A surface that mixes exposed hydrocarbon with charged groups poses a double problem: a binder must cover the greasy parts without burying charges that have no partner. The site on this PaaI family thioesterase was such a surface, made of leucine-bearing helices, a neighboring strand and the N-terminal segment, with acidic and basic residues scattered among them.

Target sequence: MVNPPPAVGEPLLRDRLGIEVLSATPDGVTARMPVHGNRQPAGLLAGGASCMLAESTASLAAHLHAAELGGTALGVELNATHHRPVRDGFVTAVTRALRRGCRVATYEVTITDDTGALVCTARVTCLVTGVSS

Starting nanobody (VHH) sequence: QVQLQESGGGLVQAGGSLRLSCAASGSGYIINRMGWYRQAPGKEREFVAGISQSGRLRYADSVKGRFTISRDNDTVYLQMNSLKPEDTAVYYCAALVVNRRGSSWLNDYWGQGTQVTVSS

The predicted pose of the binder on its target:
Amino acid sequence: MVNPPPAVGEPLLRDRLGIEVLSATPDGVTARMPVHGNRQPAGLLAGGASCMLAESTASLAAHLHAAELGGTALGVELNATHHRPVRDGFVTAVTRALRRGCRVATYEVTITDDTGALVCTARVTCLVTGVSS
Amino acid sequence: QVQLQESGGGLVQAGGSLRLSCAASGSGYIINRMGWYRQAPGKEREFVAGISQSGRLRYADSVKGRFTISRDNDTVYLQMNSLKPEDTAVYYCAALVVNRRGSSWLNDYWGQGTQVTVSS
Repeated sequence: MVNPPPAVGEPLLRDRLGIEVLSATPDGVTARMPVHGNRQPAGLLAGGASCMLAESTASLAAHLHAAELGGTALGVELNATHHRPVRDGFVTAVTRALRRGCRVATYEVTITDDTGALVCTARVTCLVTGVSS
Repeated sequence: QVQLQESGGGLVQAGGSLRLSCAASGSGYIINRMGWYRQAPGKEREFVAGISQSGRLRYADSVKGRFTISRDNDTVYLQMNSLKPEDTAVYYCAALVVNRRGSSWLNDYWGQGTQVTVSS
């Protein structure tokens, strides 16, 4: 018997956005997202899509961190600044741990375009729960 | 999708040794932690040993000093020395997997199990 599909039974938002995870550890995640399918009405990458990329990558790193401690993680704060528009291609998020605590984990996210130009920066705070000493 | 395949089980006399291995196969994934669990007849499945992506090791108290877990990429090994009849169980490989794409972000995957029998 193969592993079951996701419990929700519908595509998750990260899948709808086309997010592909390139590397993932508790200290950091690298992921890529296409501009195609994620455009705002003027044809540029929607800022909300960048926010979702930041949230998704930080949340993944936090879940991996929490799992090493026997717990789970939940995102509780996202702050993002959009620096540069992107019309085509992909954006890449590099998420790095600022702190991996037993109650709180914080991450910084840097999103760049295909040329390496800065598109968005974010900070994500995650609550760590279910940890026992 | 990930598949886990255990091998190395069998029948051994008390005091003997066995080496279990588990290879993960498939595409589109990143393996985080891998480990071994076991289930004896009439008992609940219990944790035996685990190794994280960073190499952090964990052992159940009942196997410390006798079992050694190690990992080479997506293959995990369990060296079982000084085996006791109480170690008789089906041993399951387990992995926490990050899917690169698709609907499911993190999943625990399990192998089919390999029987270890330790005779007196």

Residues are numbered sequentially along each chain, not by an antibody scheme. All structures and effects were computed rather than measured, with each effect resting on a prediction model's rating of the interface.

The starting nanobody made most of its contacts through CDR3. Its Val98, Trp105 and Leu106 gathered around target Leu60, while its Arg100 and Arg101 met the target strand from Glu20 to Leu22. Each design added mutations to the running best, initially this nanobody, and was compared with it.

## Design 1

With V98I, G102A and L106T, the nanobody was less likely to bind, by the model. Binder Val98 and Leu106 had both covered target Leu60 and Leu64, so enlarging one and making the other polar may have spoiled a hydrophobic fit. The mutant could not be placed reliably, and its mutations were dropped.

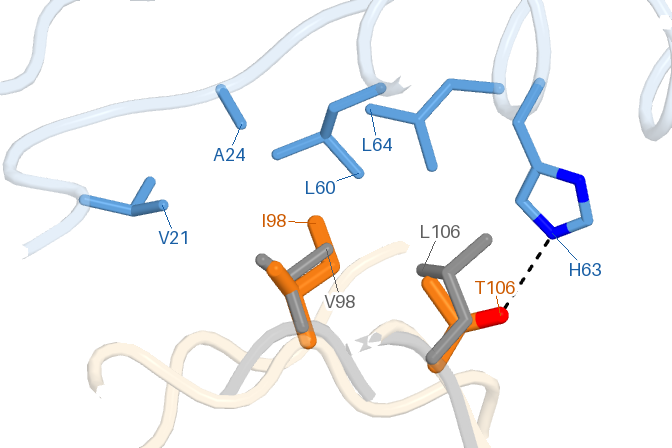
V98I and L106T near target Leu60, His63 and Leu64, with old side chains in gray, new ones in orange and target residues in blue. The close-ups each come from a single predicted structure, whose polar contacts are dashed; the text goes by what most predictions agree on, which may be fewer bonds.

## Design 2

Y29F, R33I and R58K were favored by the calculation and entered the running best. In CDR1, Arg33 had only grazed target Ala67, whereas Ile33 lay against Met1, Ala67 and Glu68. Binder Tyr37 gained a hydrogen bond to the target Met1 backbone, although binder Ser104 lost its bond to Arg14. A compact nonpolar side chain plausibly fitted better here, but positions 29 and 58, both away from the target, could also have contributed.

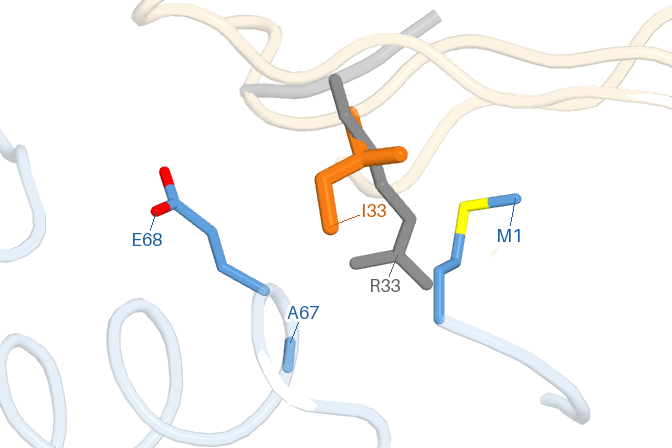
R33I beside target Met1, Ala67 and Glu68.

## Design 3

The CDR3 mutations R100E, R101K and G102L were predicted to be very harmful. Binder Arg100 had hydrogen-bonded to the backbone of target Val21 and Leu22, and binder Arg101 had formed a salt bridge with Glu20. No dependable complex emerged, but repulsion between the new glutamate and target Glu20 was one possible cause.

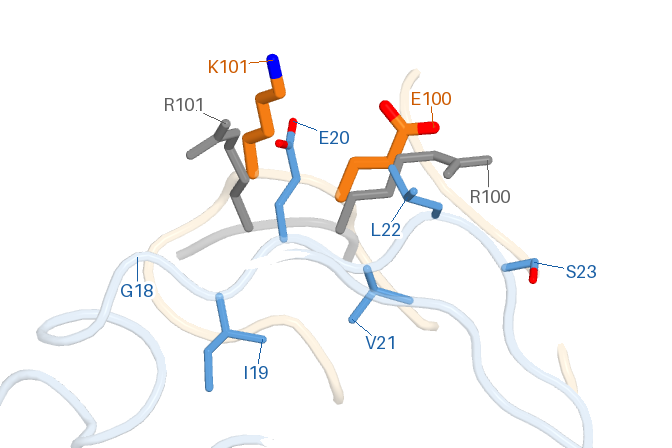
R100E and R101K along target Glu20, Val21 and Leu22.

## Design 4

S52T, R100K and S104N were predicted to be helpful and were carried forward. Binder Thr52 rested against target Glu68, as serine had, and binder Asn104 stayed peripheral. Binder Lys100 kept the bond between its backbone and that of target Val21, but lacked the arginine's additional hydrogen bonds. The contacts did not explain the gain.

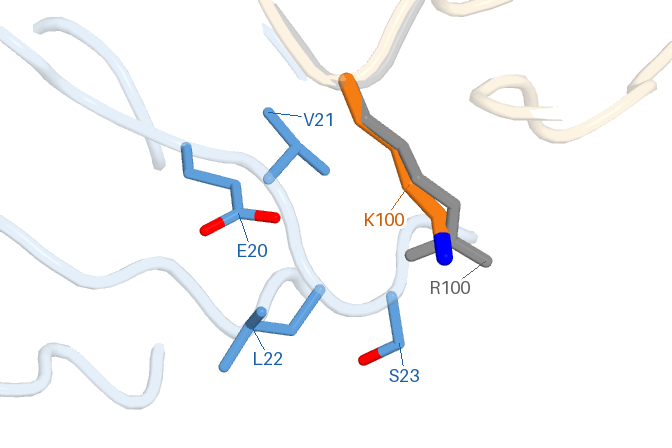
R100K beside the target strand from Glu20 to Ser23.

## Design 5

The calculation disfavored I33L, K58G and D108P. Unlike isoleucine, binder Leu33 missed target Met1 and Glu68 and only brushed Ala67, suggesting that shape mattered as well as hydrophobicity. Binder Pro108 gave up the aspartate's contact with target Pro4, and position 58 remained off the interface. A new contact between binder Trp110 and target Met1 did not compensate.

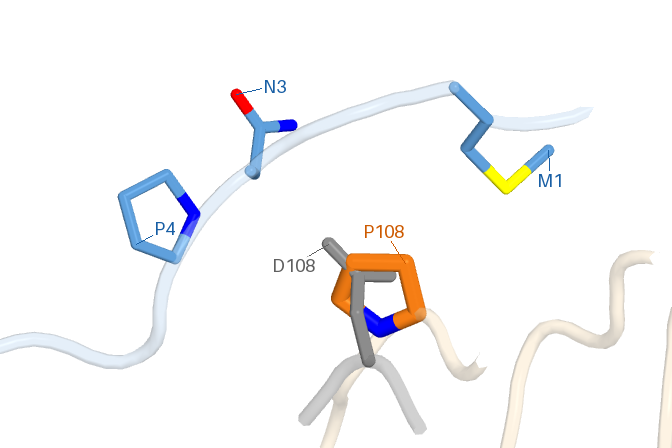
D108P near target Met1, Asn3 and Pro4.

## Design 6

K100R, L106F and D108F made binding much less likely, by the model. Yet binder Arg100 recovered its hydrogen bonds to the strand, binder Phe106 reached beyond target His63 to Pro5, Leu60 and Leu64, and binder Phe108 still met Pro4. These richer contacts left the loss unexplained, a reminder that touching more surface need not improve a design.

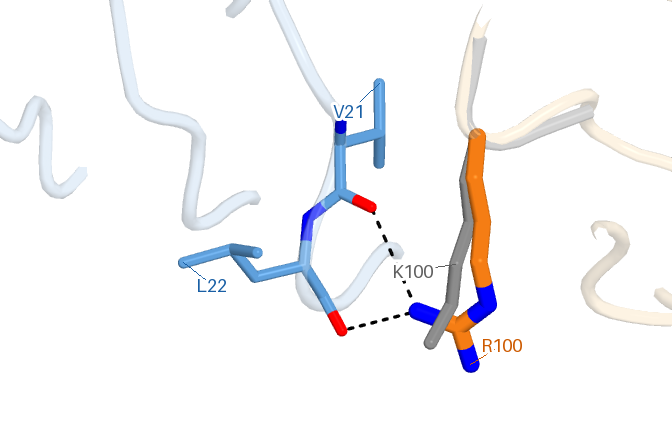
K100R beside target Val21 and Leu22.

## Design 7

S54V with G102R was strongly disfavored by the calculation. In CDR2, Val54 lost the serine's faint contact with target Glu68, while in CDR3, Arg102 made a backbone hydrogen bond to target Arg14. Neither change obviously accounted for the result. Glycine permits unusual backbone angles, which the loop may have needed.

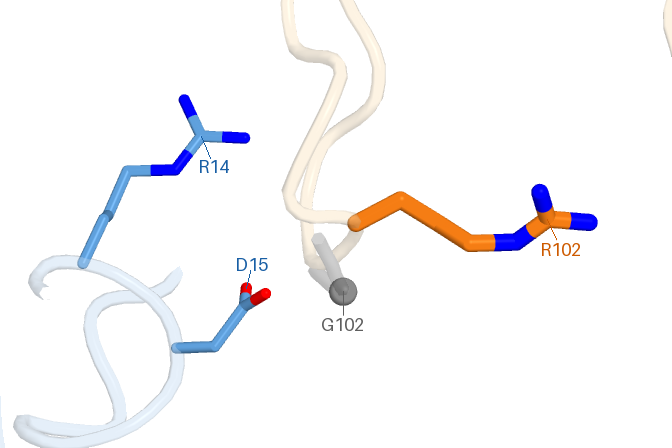
G102R near target Arg14 and Asp15.

## Design 8

The pair K100I and D108V was predicted to be very harmful. Binder Ile100 leaned on target Glu20 and lacked the backbone bond to Val21, and binder Arg101 no longer packed against Glu20. Binder Val108 still met target Pro4, so disturbance along the strand seemed the likelier cause.

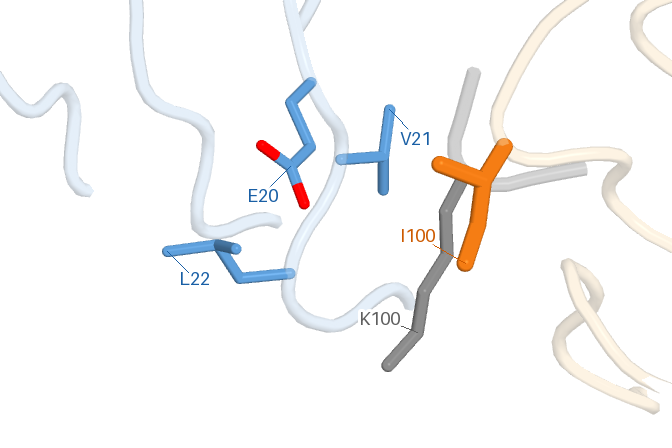
K100I beside target Glu20, Val21 and Leu22.

## Design 9

By the model, K100E, S103G and L106V left the nanobody far less likely to bind. Binder Lys100 had bonded to target Val21, Ser103 had skimmed the target around Leu12, and Leu106 had met target His63. The new arrangement was too uncertain to read, but as in design 3, an acid had been introduced near target Glu20.

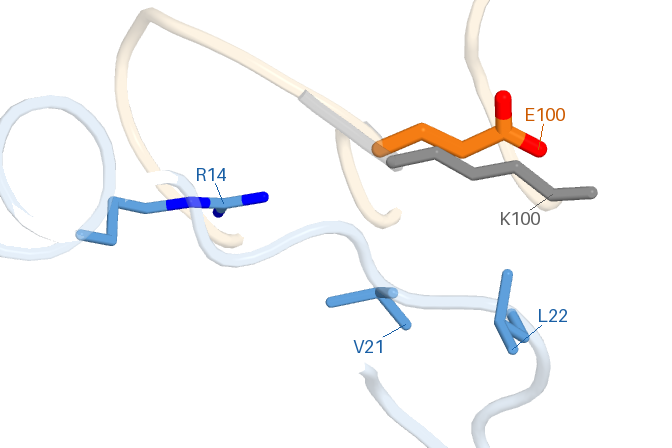
K100E near target Arg14, Val21 and Leu22.

## Design 10

S54A, R56F and D108G were disfavored by the calculation. In CDR2, Arg56 had formed a salt bridge with target Glu68, and neither Phe56 nor Ala54 held any lasting contact. Binder Gly108 also drew away from target Pro4, and Trp105 from target Ser56. Losing the charge pair probably contributed.

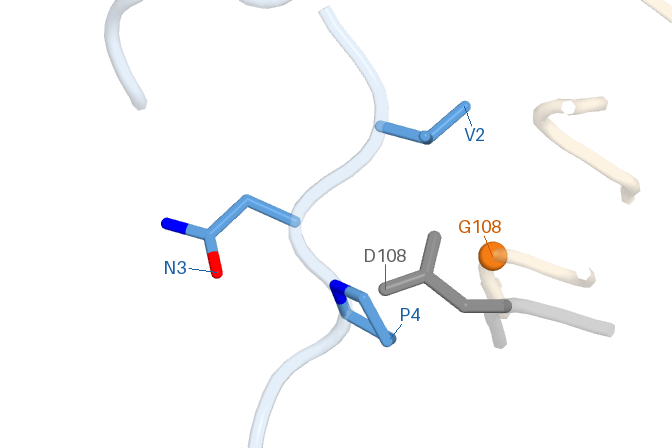
D108G near target Val2, Asn3 and Pro4.

## Design 11

Together, L96Q, V98T and W105T were predicted to be harmful. Binder Val98 and Trp105 had shared a nonpolar surface including target Val21 and Leu60. Their replacements largely abandoned it: Thr98 just reached Leu60 and Thr105 lost contact, while binder position 96 stayed marginal. The nanobody shifted and formed hydrogen bonds to target Leu64 and Glu68, which apparently could not replace the hydrophobic burial.

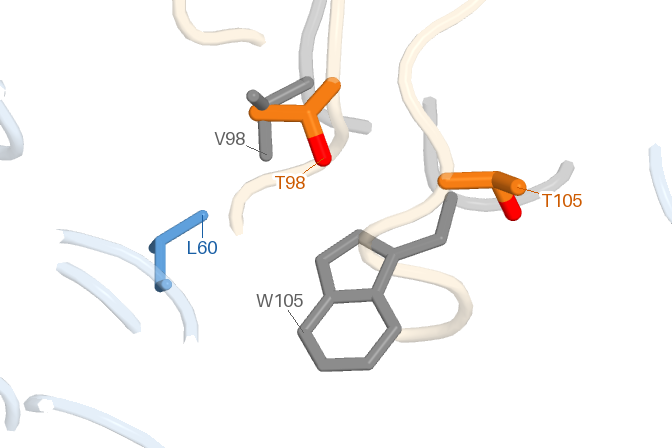
W105T and V98T near target Leu60, with the old binder laid onto the new pose.

## Design 12

The calculation strongly disfavored N32R, R56K and V98A. Binder Asn32 and Val98 had both rested on target Leu64, and binder Arg56 had paired with Glu68. A bulky charge beside that leucine, or a cavity left by alanine, could have been responsible, but the model found no trustworthy placement.

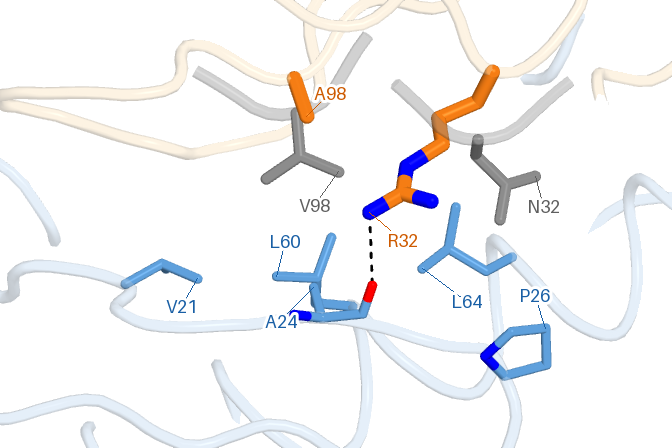
N32R and V98A among target Val21, Ala24, Leu60 and Leu64.

## Design 13

A nanobody bearing R56N and G102Y was less likely to bind, by the model. Its short, neutral Asn56 lost the salt bridge to target Glu68, and its Tyr102 made only glancing contact with Asp15. As in design 10, the result was consistent with a useful positive charge at binder position 56.

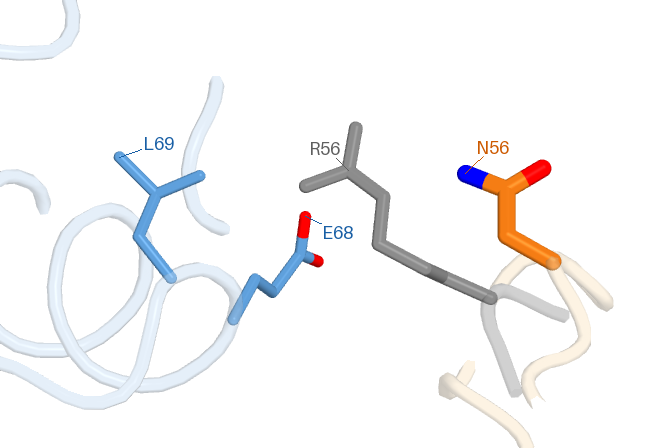
R56N near target Glu68 and Leu69.

## Design 14

T52K, V98A and R101L were predicted to be very harmful. They altered the binder's Thr52 contact with target Glu68, shortened its side chain over Leu60 and Leu64, and removed its charged partner for Glu20. With the complex poorly defined, these possible costs could not be separated.

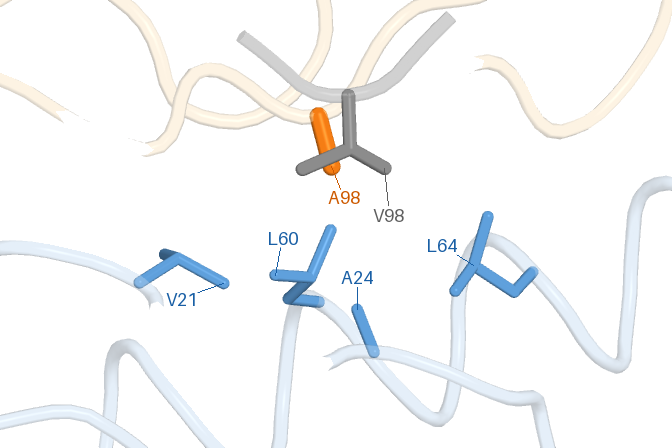
V98A among target Val21, Ala24, Leu60 and Leu64.

## Design 15

I30A and R101V were heavily disfavored by the calculation. Binder Ile30 had lain against target Ser23, and binder Arg101 had both packed and paired with Glu20. Again no reliable arrangement emerged. Valine cannot form a salt bridge, which offered one explanation, although trimming Ile30 may also have mattered.

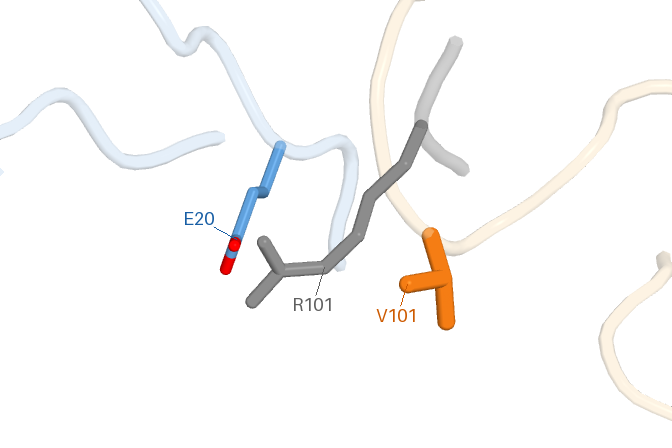
R101V beside target Glu20.

## Design 16

With I31V, R56K and K100I, binding was less likely, by the model. Binder Val31 stayed off the interface, and binder Lys56 preserved the salt bridge to Glu68, though close to the target's own Arg100. Binder Ile100 kept the backbone bond to target Val21 this time, but again set hydrocarbon against acidic Glu20, perhaps a poor exchange for lysine.

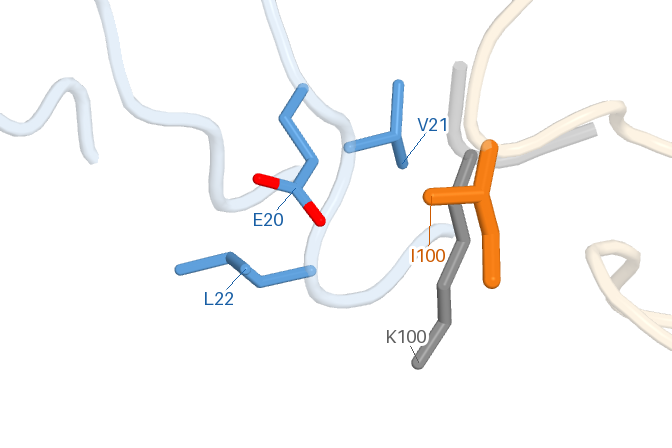
K100I along target Glu20, Val21 and Leu22.

## Design 17

With I31T and R56K, binding was more likely, by the model, and both mutations joined the running best. Binder Lys56 again paired with target Glu68 near target Arg100. Binder Thr31 made no persistent contact, but binder Gln53 gained a hydrogen bond to the target Ala24 backbone. The comparison with design 16 cast suspicion on K100I, although the different residue at position 31 prevented a clean assignment.

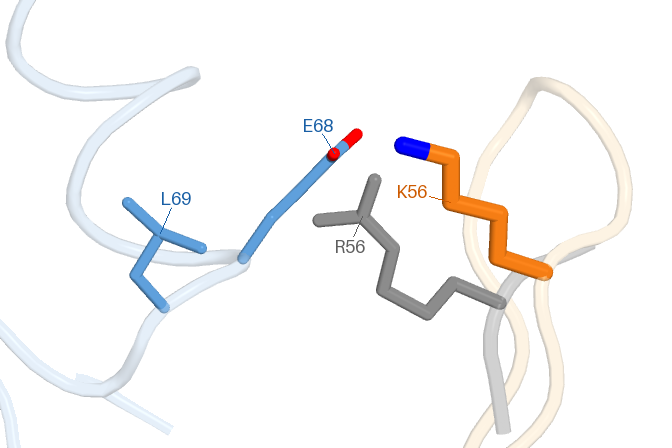
R56K near target Glu68 and Leu69.

## Design 18

M34E and L96A were predicted to be very harmful. Binder Ala96 lost the leucine's contact with target Met1, which binder Trp110 now touched. Target Glu68 parted from binder Ile33 and Lys56, and target Pro4 from binder Asn107. Position 34 touched the target in neither form, but it usually points into a nanobody's core, where a charge could have unsettled the loops.

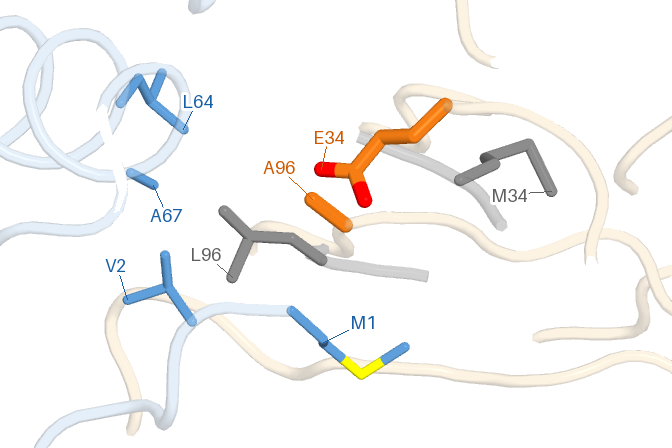
L96A and M34E with target Met1, Val2, Leu64 and Ala67.

## What the predictions favored

Design 17 was the best overall, carrying Y29F, I31T, R33I, S52T, R56K, R58K, R100K and S104N. By the model, it was far more likely to bind than the starting nanobody, though its interface was predicted with only moderate confidence.

Final sequence: QVQLQESGGGLVQAGGSLRLSCAASGSGFITNIMGWYRQAPGKEREFVAGITQSGKLKYADSVKGRFTISRDNDTVYLQMNSLKPEDTAVYYCAALVVNKRGSNWLNDYWGQGTQVTVSS

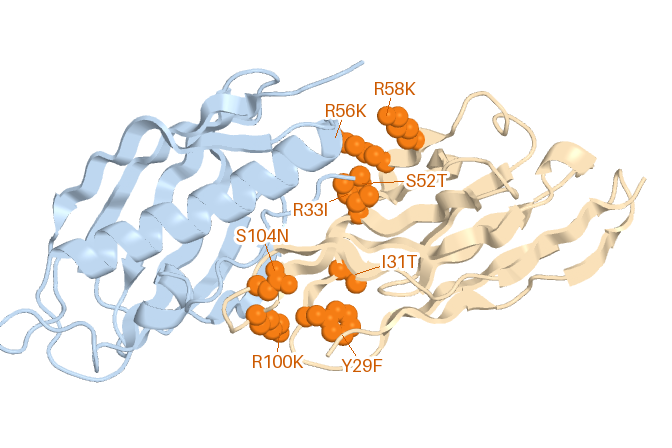
The whole final complex, with the target in pale blue, the binder in pale orange and side chains that differ from the start as orange spheres.

Because mutations always came in groups, preferences at single positions remained inferences. The predictions favored a hydrophobic center in CDR3, with Val98, Trp105 and Leu106 covering the target around Leu60, and Ile33 in CDR1 fitting against target Met1, Ala67 and Glu68. Around this center they favored positive charges facing the target's acids: binder Arg101 for Glu20, and lysine or arginine at binder position 56 for Glu68. At binder position 100, they favored lysine, with its backbone bonded to target Val21.

The calculation disfavored designs that made the center smaller, bulkier or more polar, removed either salt bridge, or put glutamate or isoleucine at binder position 100. It also disfavored every design that replaced binder Gly102 or Asp108, and the one that charged position 34 while trimming Leu96. Overall, the predictions favored side chains matched to the site in shape and charge over those that merely added contacts.